A leucine exposed on a loop, between a glutamate and a glycine, marked the middle of the binding site on an Actinomycetes phospholipid-binding protein. Facing it was a helical minibinder of 83 residues. All structures and binding effects described here were computed, and none was measured.

The target, possibly one domain of the protein: MEAPQYVAARVQQALAEDERTTELGIRVDVRGEQLFLRGQVTSEERRDLIAGVAEEAAPGLAVRNELTVADIREPGGEEKL

The starting binder: MSIEEIIRRYLKRHYDDYGSDYAFYRWAKEDLRRVKAADRGEPDSGGFALMSPEDRRLFWQLVLEFIKEHSPYYYEKLKRDFQ

The predicted pose of the binder on its target:
């Protein structure tokens, strides 16, 4: 059984290096037999994709996808103009 | 691939995903805040806590370089946010 911090680092590296995800801002936490994904992403599709890559990188852990979709689309006009 | 190449790809993907200079600016501001949190050892640092201090500094430089290329207005605003 690998130490939790080693598994988390491996998954984080996979998220950064995989062309499908290329993600740097996500926090990965491993506790027991679970892997938690925390942070914000741009879409539900991306949220699901990241979980899939994490599952591939850490087979045998139950992925708990706690990512949220950020609603930062433009307000009723740009802040400056 | 190098960390620089990873960062550049991350920024381009997020710029393309966000769909506007404003939305990218807002995301970049939060990323830079998390980088500062990581530098301070604070909990809200996201994945940046796993980067070395050198790589976090490179990330900062590349964010500014990227946003300057796309929006001089938001580049100046982002710099002011962190003064």
């Amino acid at each position: 059984m690998e130490a939790p911090q080693y598994v988390a680092a491996r998954v984080q590296q996979a998220l950064a290096e995989d062309e499908r995800t290329t993600e740097l801002g996500i926090r990965v936490d491993v506790r027991g037999e679970q892997l938690f994904l925390r942070g914000q992403v741009t879409s539900e599709e991306r949220r699901d994709l990241i979980a899939g890559v994490a599952e591939e990188a850490a087979p045998g852990l139950a992925v708990r996808n706690e990512l949220t979709v950020a609603d930062i689309r433009e307000p009723g006009g740009e802040e400056k103009l | 691939m190098s960390i620089e190449e990873i960062i550049r790809r991350y920024l381009k993907r997020h710029y393309d995903d966000y769909g506007s200079d404003y939305a990218f600016y807002r995301w970049a501001k939060e990323d830079l805040r998390r980088v500062k949190a990581a530098d301070r050892g604070e909990p809200d640092s996201g994945g940046f806590a796993l980067m070395s201090p050198e790589d976090r500094r490179l990330f900062w430089q590349l964010v500014l370089e990227f946003i300057k290329e796309h929006s001089p207005y938001y580049y100046e605003k982002l710099k002011r946010d962190f003064q």

Each variant was compared with the parent sequence, the best design up to that point. The substitution H14N, in binder helix 1, replaced a histidine that hydrogen-bonded to target E23. The variant was predicted to bind about as strongly as the parent sequence and was not kept. Asparagine found no lasting partner, suggesting that the histidine's bond was dispensable.

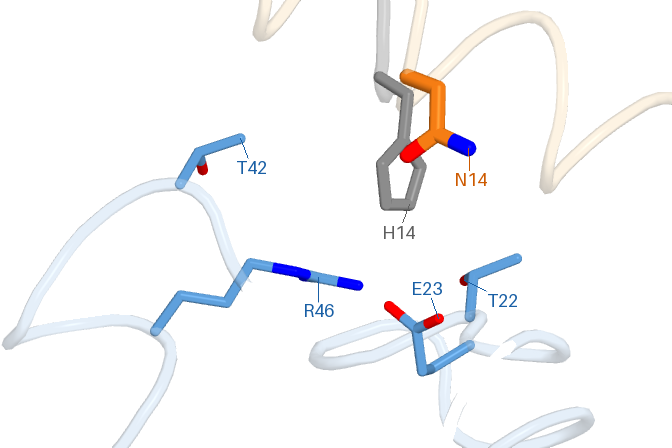
H14N, with the old side chain in gray, the new one in orange, and target T22, E23, T42 and R46 in blue. Dashes in these pictures mark polar contacts in a single prediction; the text counts only contacts that most of the models share.

G46Y put a ring on a binder loop glycine that grazed target G25, I26 and R27. It was judged likely neutral for binding, and glycine stayed. The tyrosine lay against target R27, R38 and G39, so added contact alone was apparently not enough.

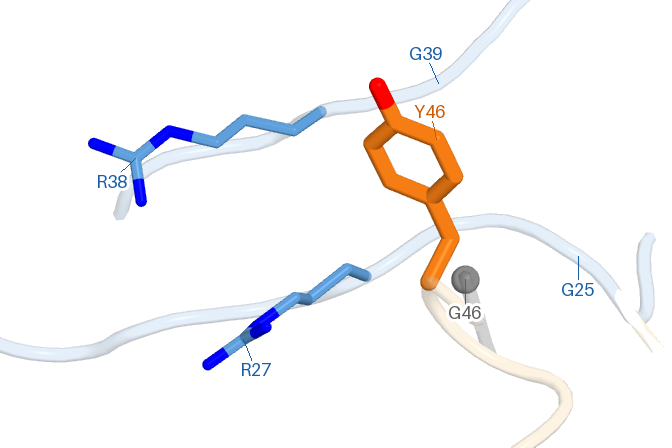
G46Y beside target G25, R27, R38 and G39.

R34K changed a helix 2 arginine that had no persistent contact with the target. Modelled binding rose, and the substitution entered the parent sequence. Lysine donated a hydrogen bond to the backbone of target G25, although binder H14 lost its bond to target E23. The charge was unchanged, so the shorter side chain probably placed its donor better.

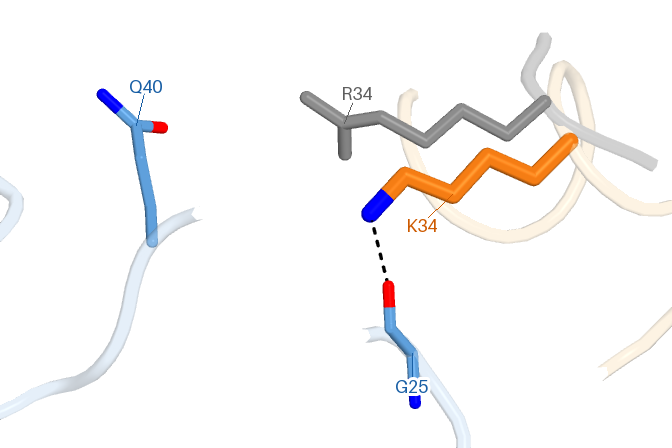
R34K with target G25 and Q40.

G47F replaced a loop glycine whose backbone hydrogen-bonded to those of target L24, the central leucine, and I26. With it, the binder was expected to bind more tightly, and it too was carried forward. The ring settled against target Q13, A16 and L24, while the backbone kept its bond to L24, lost that to I26 and gained one to target Q12. Covering the nonpolar alanine and leucine plausibly supplied the gain, though contacts also shifted elsewhere.

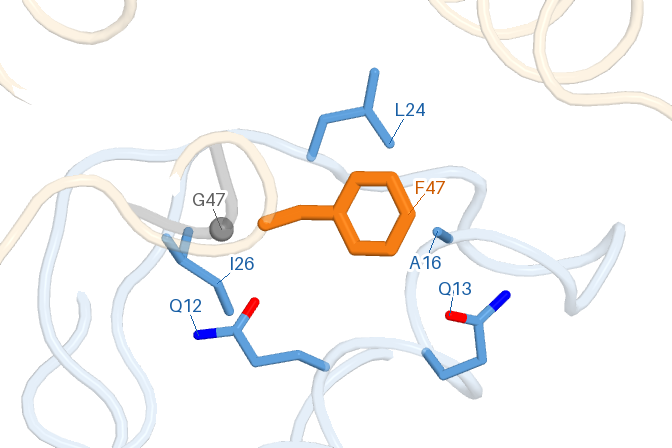
G47F among target Q12, Q13, A16, L24 and I26.

R26Q removed the charge from a helix 2 residue resting on target I72. Estimated affinity was close to that of the parent sequence, which was retained. Glutamine met the same isoleucine, a contact that seemed not to need arginine.

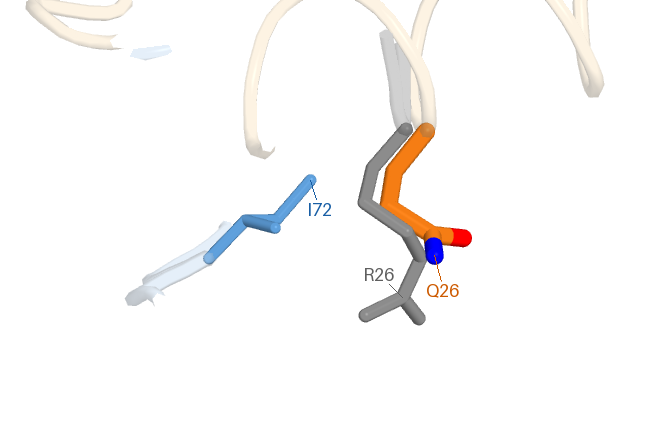
R26Q next to target I72.

F48E exchanged a loop phenylalanine lying against target L24 for an acid. This variant was predicted to bind far less strongly and was discarded. Glutamate held no stable contact, probably because a carboxylate prefers water and cannot replace a ring as cover for leucine.

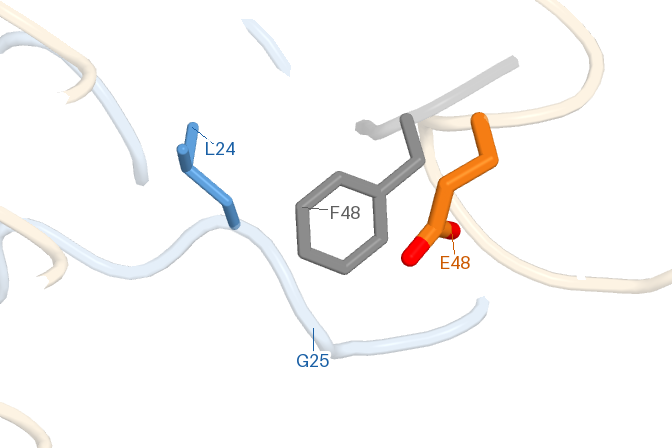
F48E with target L24 and G25.

Y10N shortened a helix 1 tyrosine that stretched across target T22, E23 and L24. The prediction marked it as detrimental to binding, so tyrosine remained. Asparagine still touched L24 and hydrogen-bonded to the T22 backbone, but that apparently did not repay the loss of the broad ring.

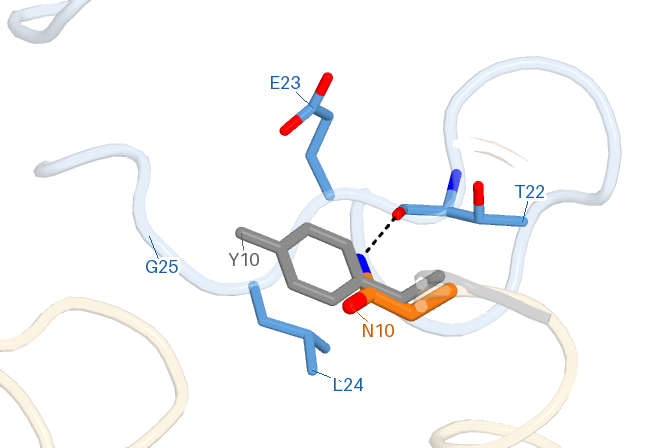
Y10N along target T22, E23, L24 and G25.

W27P replaced a helix 2 tryptophan spanning target Q40, V41, T42, A70 and I72. Computed binding dropped, and the variant was set aside. Proline kept none of these contacts. The lost surface was the likely cause, perhaps compounded by strain in the helix.

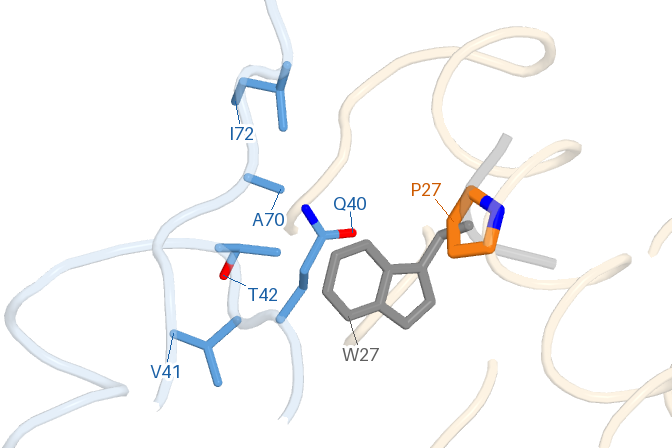
W27P facing target Q40, V41, T42, A70 and I72.

Y22V, also in helix 2, removed a ring that leaned on target I72 and E74. The binder was expected to bind much less tightly, and the substitution was dropped. Valine had no steady partner, the binder shifted on the target, and binder R13 and H14 each lost a hydrogen bond. The tyrosine may have helped to set the binder's orientation.

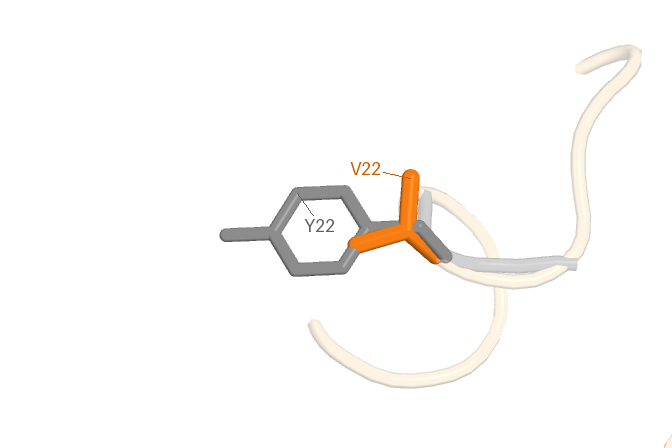
Y22V, with the old binder laid onto the new pose and no target residue near enough to draw.

D17H altered a helix 1 aspartate that sat against target T42. Affinity was estimated to be lower than that of the parent sequence, and aspartate was kept. Histidine preserved the contact and added a hydrogen bond to the T42 backbone. Its bulk, or the loss of negative charge near target R46, may have outweighed that bond.

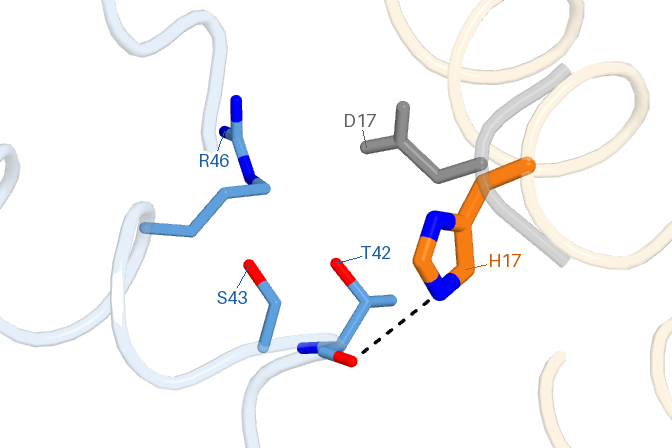
D17H near target T42, S43 and R46.

R13P replaced a helix 1 arginine that hydrogen-bonded to the backbone of target E19 and R20, close to the like charge of target R46. The variant was predicted to bind far more weakly and was rejected. It could not be placed reliably on the target, leaving its contacts unknown. Proline lacks arginine's donors and probably also distorted the helix.

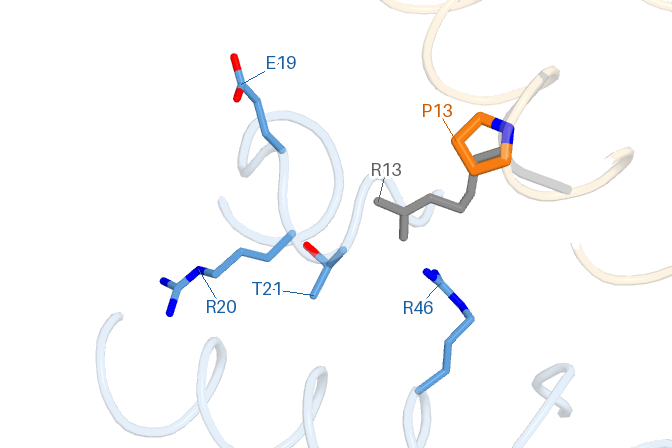
R13P laid onto the earlier design's pose, with target E19, R20, T21 and R46.

I6T put a smaller, polar residue in helix 1, where isoleucine brushed target A16, E17, T22 and L24. It was modelled as unfavorable for binding and was not adopted. Threonine still skimmed A16, T22 and L24, while binder F47 lost its backbone bond to target Q12. Even light nonpolar contact may have supported the patch that the two binder residues shared.

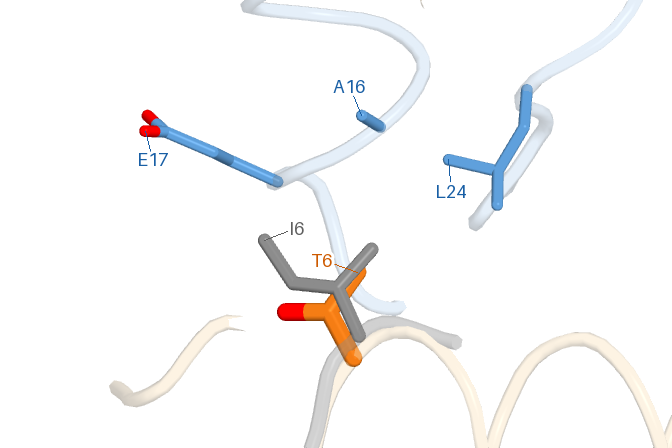
I6T opposite target A16, E17 and L24.

F47Y added a hydroxyl to the loop ring covering target Q13, A16 and L24. Computed binding held steady, and phenylalanine stayed. Tyrosine preserved those contacts and both backbone bonds, and also rested on target Q12. The ring common to both residues seemed to do the work.

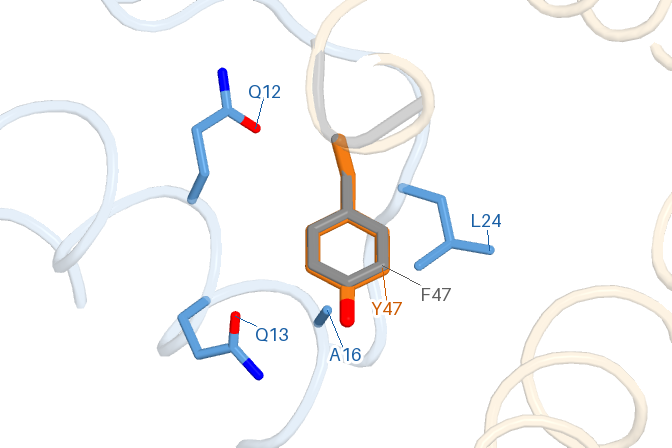
F47Y among target Q12, Q13, A16 and L24.

W27Y tried a smaller aromatic where the binder's tryptophan lay over target Q40, V41, T42, A70 and I72. The binder was expected to bind less tightly, so tryptophan remained. Tyrosine only grazed Q40, A70 and I72. Since it fits a helix far better than proline does, the two results together pointed to a need for the indole's breadth.

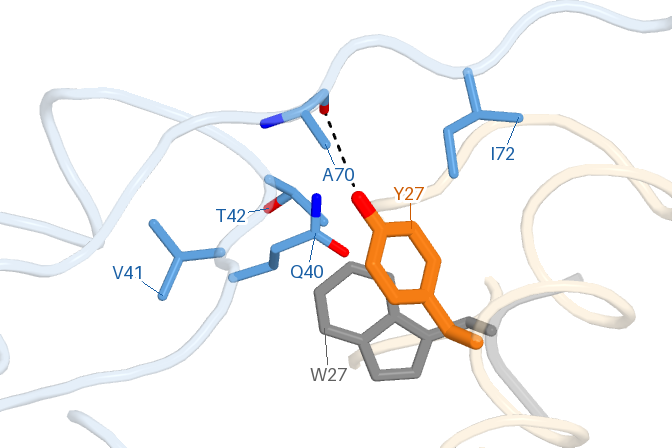
W27Y facing target Q40, V41, T42, A70 and I72.

D17Y placed a large ring where the helix 1 aspartate met target T42. Estimated affinity fell below that of the parent sequence, which stood unchanged. Tyrosine reached both target T42 and R46. As with histidine, the extra contact apparently failed to make up for losing a small, acidic side chain.

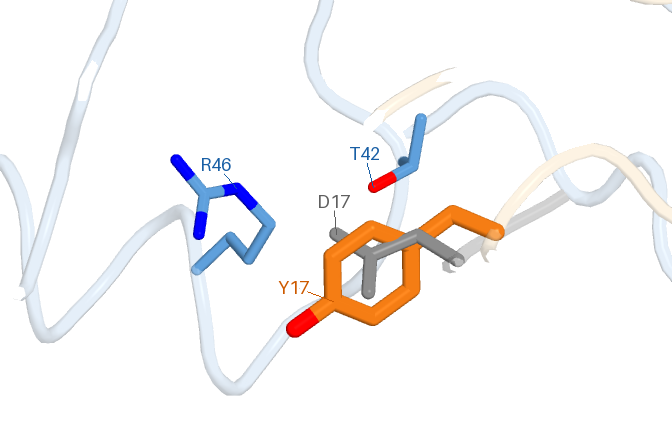
D17Y with target T42 and R46.

D31E lengthened a helix 2 acid that only just reached target G25. The variant was predicted to bind more strongly and became the parent sequence. Glutamate itself made equally slight contact, so its own interactions did not explain the gain. Elsewhere, binder Y10 gained a hydrogen bond to the G25 backbone and binder Y18 met target I72, while binder R13, H14 and W27 gave up contacts. The benefit may have been indirect.

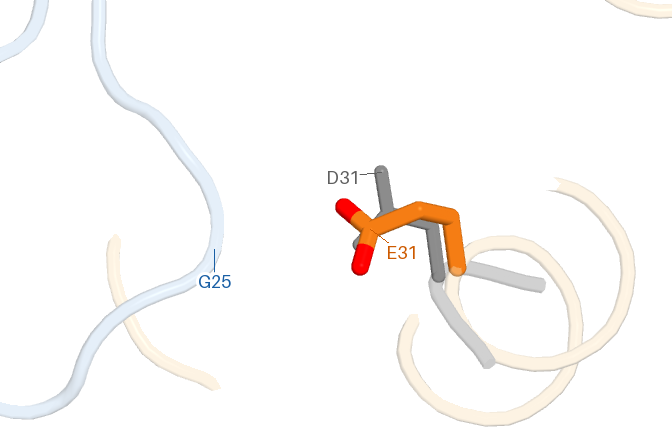
D31E beside target G25.

The best design overall combined R34K, G47F and D31E. It was predicted to bind far better than the starting binder, with a confidently modelled interface.

Its sequence: MSIEEIIRRYLKRHYDDYGSDYAFYRWAKEELRKVKAADRGEPDSGFFALMSPEDRRLFWQLVLEFIKEHSPYYYEKLKRDFQ

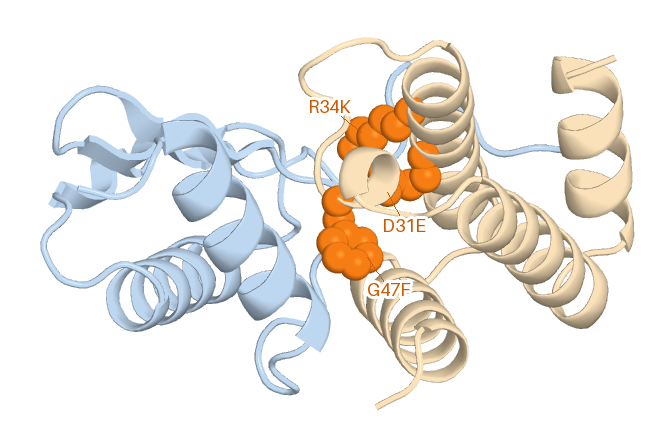
The final complex, with the target in pale blue, the binder in pale orange and the side chains changed by R34K, G47F and D31E as orange spheres.

The predictions favored a binder that surrounded target L24 and the nearby A16 with nonpolar side chains: isoleucine at binder position 6, tyrosine at 10, phenylalanine or tyrosine at 47, and phenylalanine at 48. They also favored hydrogen bond donors directed at the backbone of the target loop, supplied by binder Y10, R13 and K34, together with glutamate at 31. Toward target T42 and I72, they preferred a small acid at binder position 17, tyrosine at 22 and tryptophan at 27. The case for binder Y22, W27 and F48 rested on their substitutions, since they were not among the final model's main contacts.

Binder positions 14, 26 and 46 each tolerated the one substitution tried. The predictions argued against proline in the contacting helices, polar replacements around target L24, smaller side chains at binder positions 22 and 27, and rings at 17.